# Fitting a minibinder to a bacterial nucleotidyltransferase domain

The surface this binder covers is a helical stretch and a neighboring strand, where tyrosines and aliphatic side chains lie among charged residues. It belongs to a nucleotidyltransferase domain-containing protein from Bacillota. The binder, 93 residues long, meets it mainly with its second and fourth helices.

Target sequence: MYLDMCKLITKRIKNRNIHIADIKEDYIDNIISSADLCDQINRIILFGSAAEDRCTEQSDIDIAVFGSQTKSRMYASKGYKAFIQAVVSYGGAQDYDILYFDDRKTYSGGIMSDIQKGEVLYSRG

Starting binder: QKIIEAFVDFIESLLASGFSEDKMFDKLFQFIAKNEEKIEEEFGDNKEKLLDAIIEELKEREYSKQDLEFIQSELKIILLDFDDDDDDEDEEQ

Predicted starting complex, target first:
Amino acid sequence: MYLDMCKLITKRIKNRNIHIADIKEDYIDNIISSADLCDQINRIILFGSAAEDRCTEQSDIDIAVFGSQTKSRMYASKGYKAFIQAVVSYGGAQDYDILYFDDRKTYSGGIMSDIQKGEVLYSRG
Amino acid sequence: QKIIEAFVDFIESLLASGFSEDKMFDKLFQFIAKNEEKIEEEFGDNKEKLLDAIIEELKEREYSKQDLEFIQSELKIILLDFDDDDDDEDEEQ
Repeated sequence: MYLDMCKLITKRIKNRNIHIADIKEDYIDNIISSADLCDQINRIILFGSAAEDRCTEQSDIDIAVFGSQTKSRMYASKGYKAFIQAVVSYGGAQDYDILYFDDRKTYSGGIMSDIQKGEVLYSRG
Repeated sequence: QKIIEAFVDFIESLLASGFSEDKMFDKLFQFIAKNEEKIEEEFGDNKEKLLDAIIEELKEREYSKQDLEFIQSELKIILLDFDDDDDDEDEEQ
């Protein structure tokens, strides 16, 4: 039995190359283009199966968002609400797992190890 | 009131999920953002009524006070916009 497996493609973002699942490219493009809706977002990192060669159509898109506010302040902000709405409404049936981190804090643990292996989709500077 | 049923079903799945509180907060925020149009259609600008209705339904489900307080706190942040603009956001005309 053959599973319908994705392929990793190389995507050029400004002056760097990242590797993403081909079947998720349109959704990832939408994430990147939507990031400017919130000027408090510093970085967005794609991790999990969409950054690996084992992604399927049913796979979630896992992203970590690092911003310049506490989670409570960010989730109360109009900019971040607009960003998340633009992302999760795109494509209809695509599921996302979107984690938020305050970039001013230090994080450790297993999930941070996975995120550190990921692909940087967006970076303000 | 279809959006209330959707909220209650979703929140019950979160409370049963084994997710950390931080992850539940992320998921709740994502759910609300995805359903903004339906929320607007059924409740308009009255997000306090929406929050109260959700909590009232959950109280009938025998959840702990700790679980109810967690959900209420997170919904207040997301629905009531604590990084709120000045009073002009309510269009005082």

All structures and binding outcomes here come from computation, and none has been measured. Each trial alters the template, meaning the best design so far, and is compared with it.

## The start of helix 2

What happens on changing binder Asp22 to Gly, at a residue that makes a backbone hydrogen bond with target Lys71? The design is predicted to bind worse. Gly22 only grazes that lysine, the binder shifts, and its Phe25 loses touch with Lys71 too. Glycine's flexibility may loosen this end of the helix.

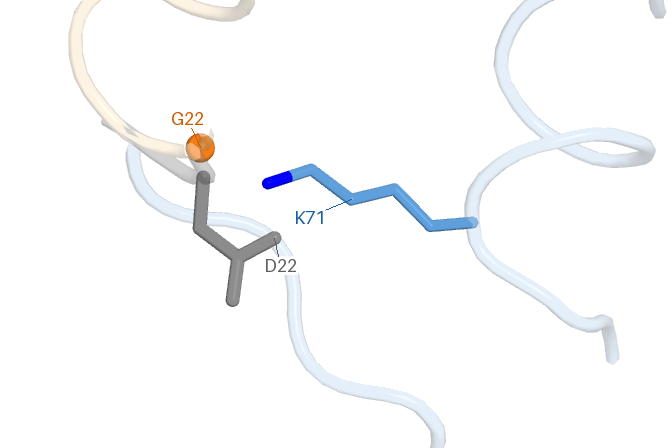
Binder Asp22 to Gly beside target Lys71, with the old side chain in gray, the new in orange and target residues in blue. Dashes in these pictures mark polar contacts in a single prediction; the text follows the consensus of the predictions, so the two can differ.

How about binder Lys23 to Ser, where the lysine just brushes target Asp97? The calculation strongly disfavors it and finds no reliable placement for the binder. So faint a contact hardly explains this, although a positive charge near the aspartate may help, and serine is a weaker helix former.

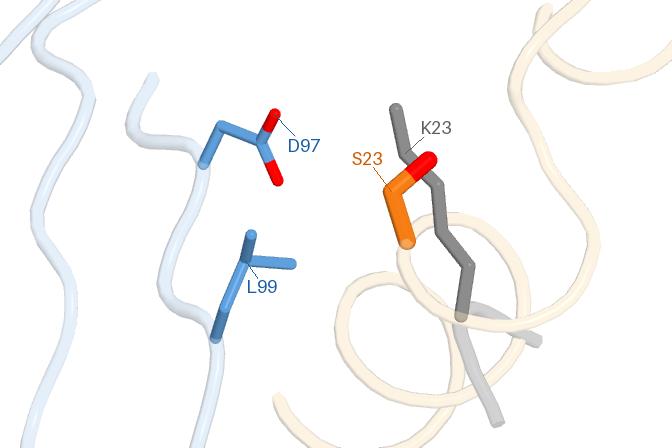
Binder Lys23 to Ser, with target Asp97 and Leu99.

## Helix 4 and the loop beyond

Binder Ile78 shares a backbone hydrogen bond with target Lys81, so what follows from Ile78 to Arg? Predicted binding is far worse, with no trustworthy model of the complex. Arginine may bring unwelcome positive charge toward that lysine, or disturb the binder's own hydrophobic packing.

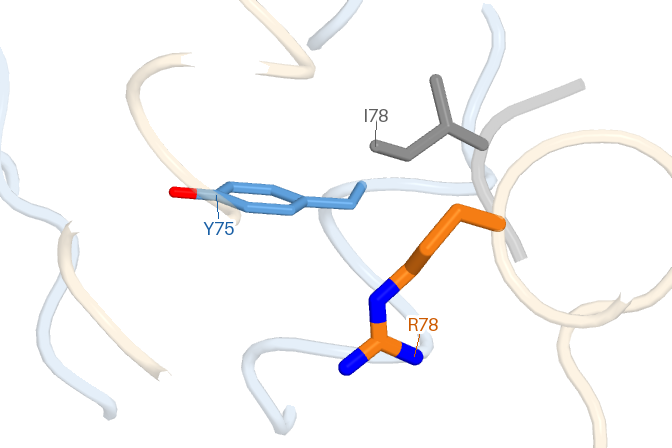
Binder Ile78 to Arg, with target Tyr75.

What does Asp83 to Thr do in the binder's loop, where the aspartate lightly touches target Arg73, Ala76 and Ser77? It is disfavored by the calculation. Thr83 skims target Lys81 instead, while binder Ile77 leaves target Ser72 and binder Ile78 loses its hydrogen bond. The branched side chain may reshape the loop and tug on helix 4.

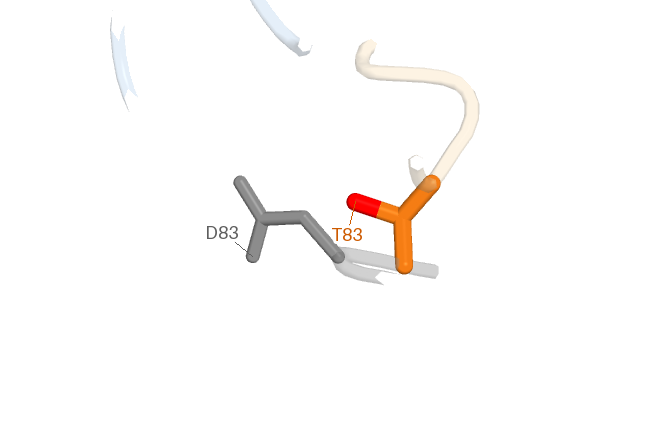
Binder Asp83 to Thr, with the old binder overlaid on the new pose and no target residue near enough to draw.

## Along the face of helix 2

Back at the backbone hydrogen bond with target Lys71, what comes of changing binder Asp22 to Glu? The design is predicted to bind about as well, and the template stays. Glu22 forms a salt bridge with Lys71, but the binder moves and its Lys27 loses one with target Asp97. Gains and losses appear to cancel.

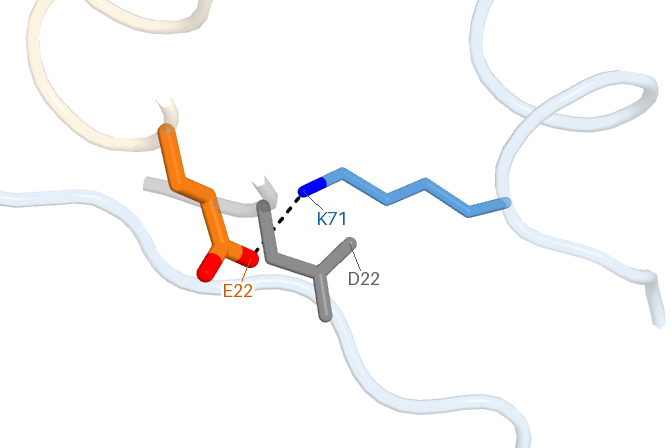
Binder Asp22 to Glu, with target Lys71.

Binder Phe25 rests against target Lys71 and Tyr75; how does Phe25 to Tyr fare? Binding is predicted to be worse. The new ring keeps both neighbors, but the binder shifts and its Asp22 and Gln30 lose hydrogen bonds to the target. There may be little room for the added hydroxyl.

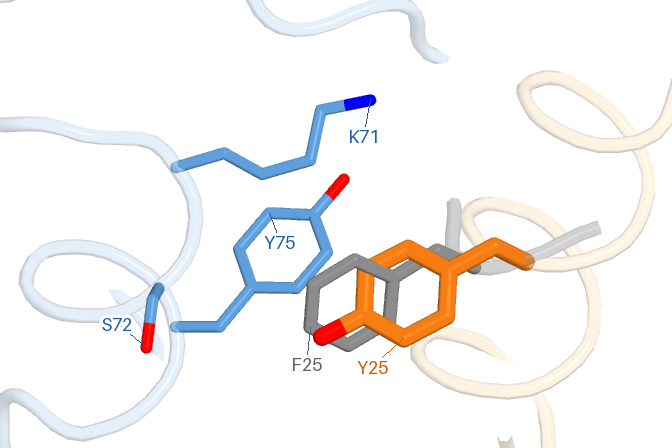
Binder Phe25 to Tyr, with target Lys71, Ser72 and Tyr75.

What about binder Ala33 to Gly, where the alanine sits against target Ile84 and Gln85? The calculation disfavors this change. Gly33 has only glancing contact with target Gln85 and Ser89, and the binder settles differently. Removing the methyl group probably costs both hydrophobic contact and helix stability.

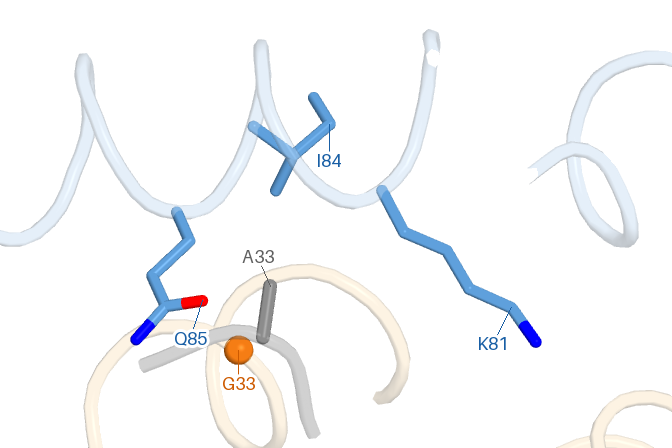
Binder Ala33 to Gly, with target Lys81, Ile84 and Gln85.

How does the backbone link to target Lys71 respond to changing binder Asp22 to Pro? This design is predicted to bind far worse, and no convincing complex emerges. Proline lacks both the negative charge and a backbone NH, and its ring may distort the helix where it meets the lysine.

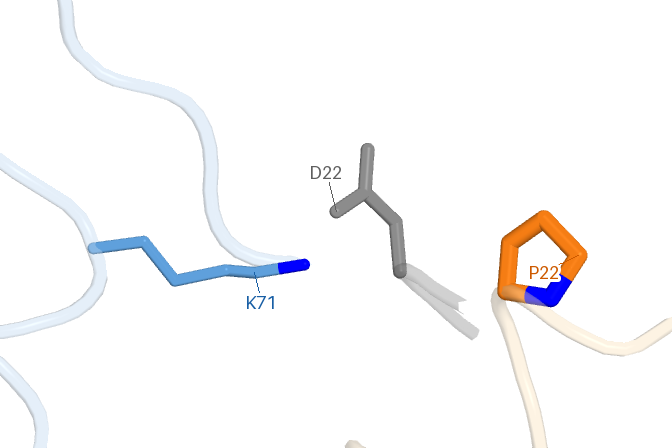
Binder Asp22 to Pro, with target Lys71.

And binder Phe25 to Trp, at the ring lying against target Lys71 and Tyr75? It is heavily disfavored, and the calculation cannot place the binder with any certainty. Together with the tyrosine result, this suggests a space that takes phenylalanine but resists larger rings.

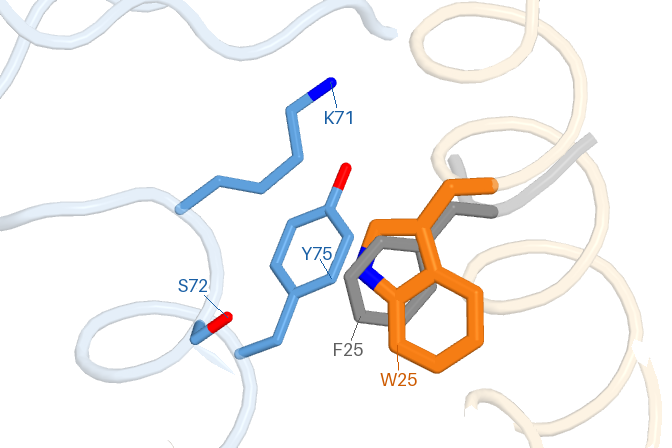
Binder Phe25 to Trp, with target Lys71, Ser72 and Tyr75.

## The loop and the target's strand

Binder Phe82, in the loop, makes only light contact with target Ala76, so what does Phe82 to Ile do? The design is predicted to bind better and becomes the template. Ile82 touches Ala76 just as lightly, while binder Asp87 now meets target Thr70. The contacts explain little, though a smaller side chain may let the loop settle more comfortably.

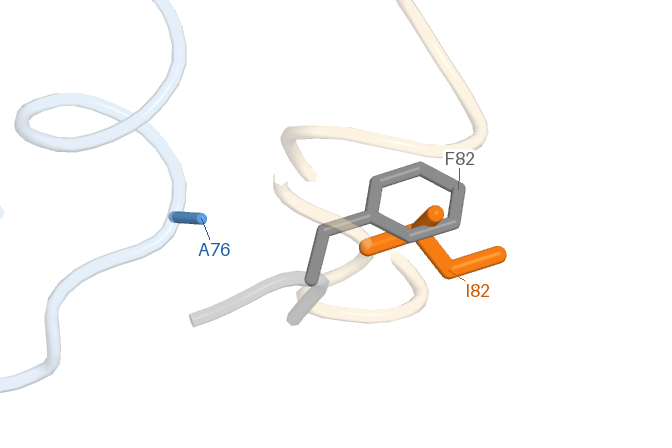
Binder Phe82 to Ile, with target Ala76.

What happens with binder Asp26 to Glu, given that the aspartate forms a salt bridge with target Lys71, hydrogen-bonds to Tyr75 and leans on Leu99? The calculation favors it, and Glu26 is carried forward. It keeps the Tyr75 bond, gives up the salt bridge and reaches target Ile98. As the binder shifts, its Lys27 and Lys34 gain hydrogen bonds to the backbone of target Tyr96 and Gly92, though Lys34 loses a salt bridge with target Asp95. The extra methylene seems to seat helix 2 better against the strand.

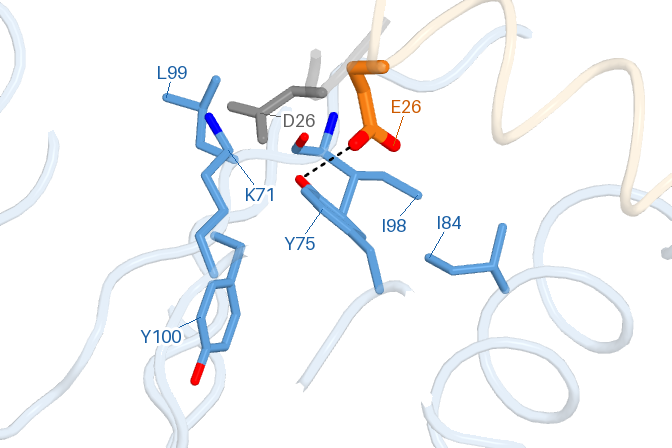
Binder Asp26 to Glu, with target Lys71, Tyr75, Ile84, Ile98, Leu99 and Tyr100.

Binder Asp83 now just grazes target Arg73; what is the effect of Asp83 to Gln? Predicted binding is essentially unchanged, so the aspartate stays. Gln83 lightly touches target Ser72, Arg73 and Ala76. The negative charge appears dispensable here, which hints that threonine's earlier cost came from its shape, although the template has since changed.

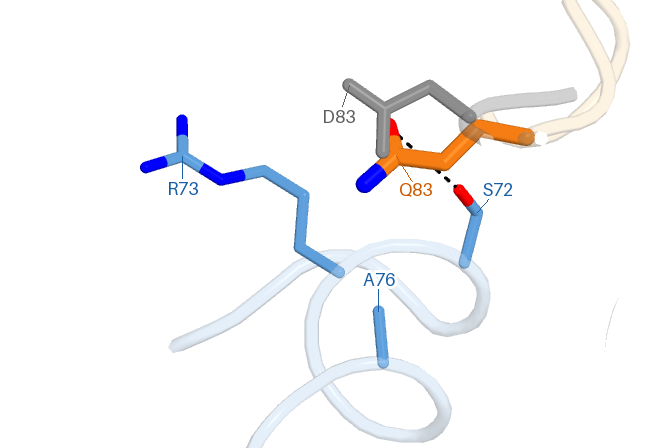
Binder Asp83 to Gln, with target Ser72, Arg73 and Ala76.

## Around target Tyr75 and Ile84

What if the binder takes both Phe25 to Gly and Asp87 to Met, when the ring lies against target Tyr75 and the aspartate only skirts target Thr70? The pair is predicted to bind worse. Gly25 scarcely reaches Tyr75, and Met87 has no lasting contact with the target. Losing the ring is a plausible cause, but this trial cannot separate the two changes.

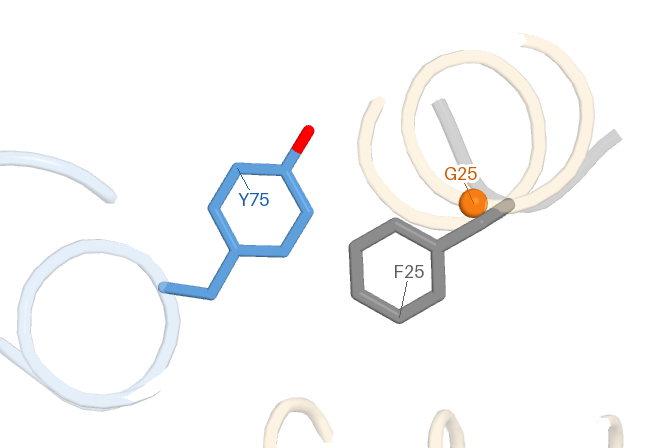
Binder Phe25 to Gly, one of the trial's two changes, with target Tyr75.

Binder Phe29 nestles among target Tyr75, Tyr80, Lys81 and Ile84, so how does Phe29 to Ile turn out? It is disfavored by the calculation. The binder shifts, and of those neighbors Ile29 keeps only Tyr75. Isoleucine branches close to the backbone and may be the wrong shape to reach across this patch.

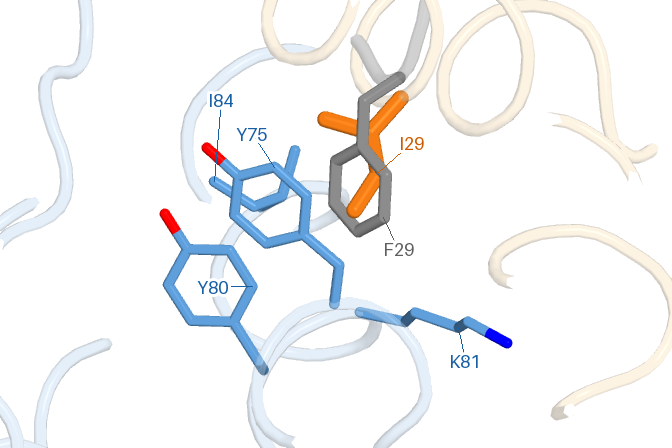
Binder Phe29 to Ile, with target Tyr75, Tyr80, Lys81 and Ile84.

What about binder Phe29 to Leu on that same patch, together with Ala33 to Val, where the alanine meets target Ile84 and Gln85? This design is predicted to bind better, and both changes enter the template. Leu29 contacts target Tyr75, Tyr80 and Ile84. Val33 covers target Lys81, Ile84 and Gln85, with a backbone hydrogen bond to the last, and binder Ile77 comes against target Ser72 and Tyr75. Positions 29 and 33 are one helical turn apart, so shrinking one while enlarging the other may improve their joint fit. Neither change can be credited alone.

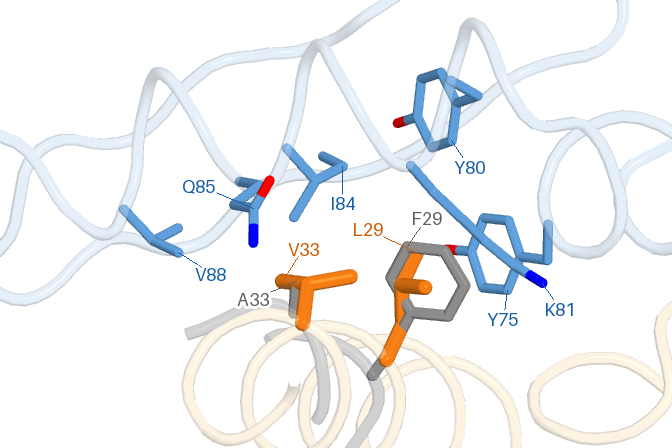
Binder Phe29 to Leu and Ala33 to Val, with target Tyr75, Tyr80, Lys81, Ile84, Gln85 and Val88.

## The strand, the acidic tail and helix 4

Binder Glu26 now lies against target Ile98 and hydrogen-bonds to its backbone, close to the negative charge of target Asp97. What does Glu26 to Asp do in this setting? The calculation disfavors it. Asp26 returns to target Lys71 and Tyr75, but binder Lys27 and Val33 lose their hydrogen bonds to target Tyr96 and Gln85, and binder Leu29 leaves target Ile84. In both templates, reaching the strand appears to be worth more than the salt bridge.

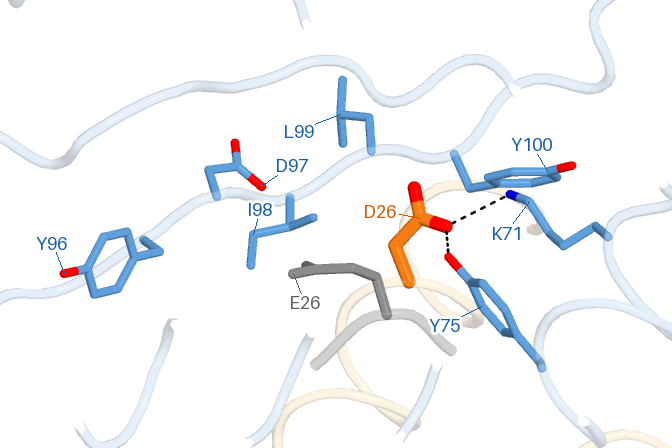
Binder Glu26 to Asp, with target Lys71, Tyr75, Tyr96, Asp97, Ile98, Leu99 and Tyr100.

Out in the binder's acidic tail, where Glu89 has no consistent partner on the target, what comes of Glu89 to Asp? The calculation shows no real preference, and the template stands. Asp89 picks up a backbone hydrogen bond with target Lys105, but a bond from a probably mobile tail may add little.

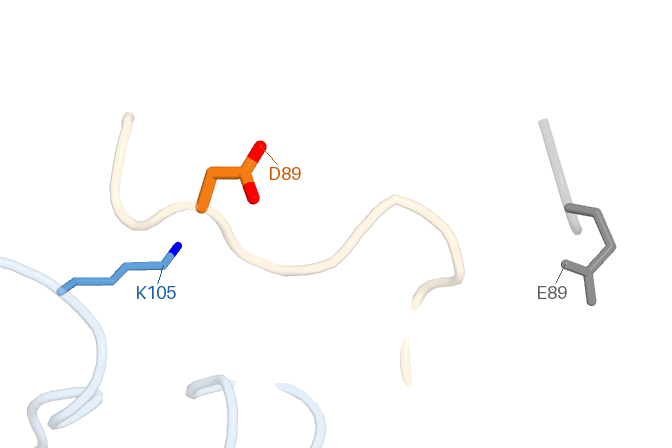
Binder Glu89 to Asp near target Lys105, with the old binder overlaid on the new pose.

Binder Ile77 lies against target Ser72, Tyr75 and Ala76; how does Ile77 to Ala compare? The design is predicted to bind worse. Ala77 only brushes Ser72 and Ala76, while binder Asp81 loses its salt bridge with target Lys81 and binder Glu36 its hydrogen bond to target Gln85. Isoleucine's bulk probably helps brace the binder against the target's helix.

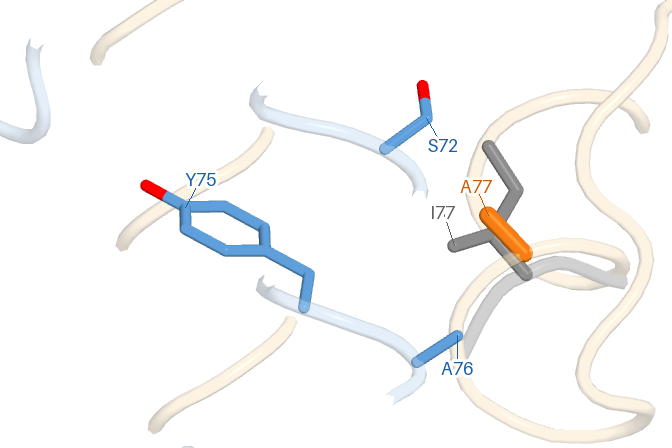
Binder Ile77 to Ala, with target Ser72, Tyr75 and Ala76.

## What this surface asks of a binder

The best design carries Asp26 to Glu, Phe29 to Leu, Ala33 to Val and Phe82 to Ile. It is predicted to bind far better than the starting binder, with a confidently modelled interface.

Final binder: QKIIEAFVDFIESLLASGFSEDKMFEKLLQFIVKNEEKIEEEFGDNKEKLLDAIIEELKEREYSKQDLEFIQSELKIILLDIDDDDDDEDEEQ

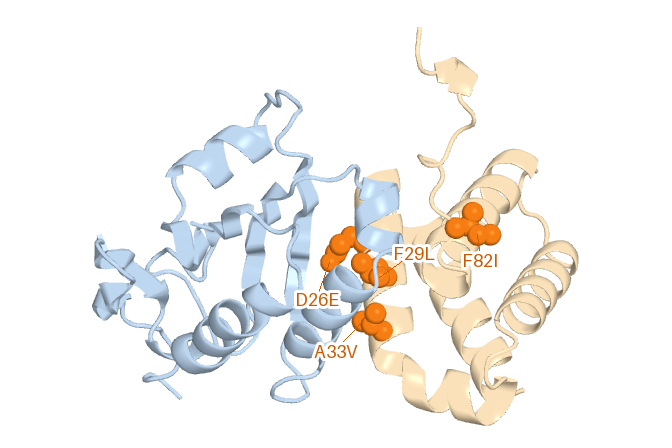
The final complex, with the target in pale blue, the binder in pale orange and side chains that differ from the start as orange spheres.

The predictions favor a well-fitted hydrophobic center. Binder Phe25 and Ile77 both meet target Tyr75, while the pair Leu29 and Val33 extends the covered patch across target Tyr80, Ile84 and Gln85. In the loop, isoleucine is preferred to phenylalanine at binder position 82, for less clear reasons.

Around that center, they favor an acidic residue at binder position 22, facing target Lys71, and a glutamate at 26 that is long enough to reach target Ile98. In the final model, binder Lys27 and Gln30 hydrogen-bond to the backbone of target Tyr96, and binder Asp81 and Asp86 pair with target Lys81 and Arg73, though none of these binder residues was itself varied.

The calculations argue for keeping binder Lys23 and Ile78. They also advise against glycine or proline at the helix 2 positions where these were tried, rings larger than phenylalanine at 25, isoleucine alone at 29, alanine at 77 and threonine at 83.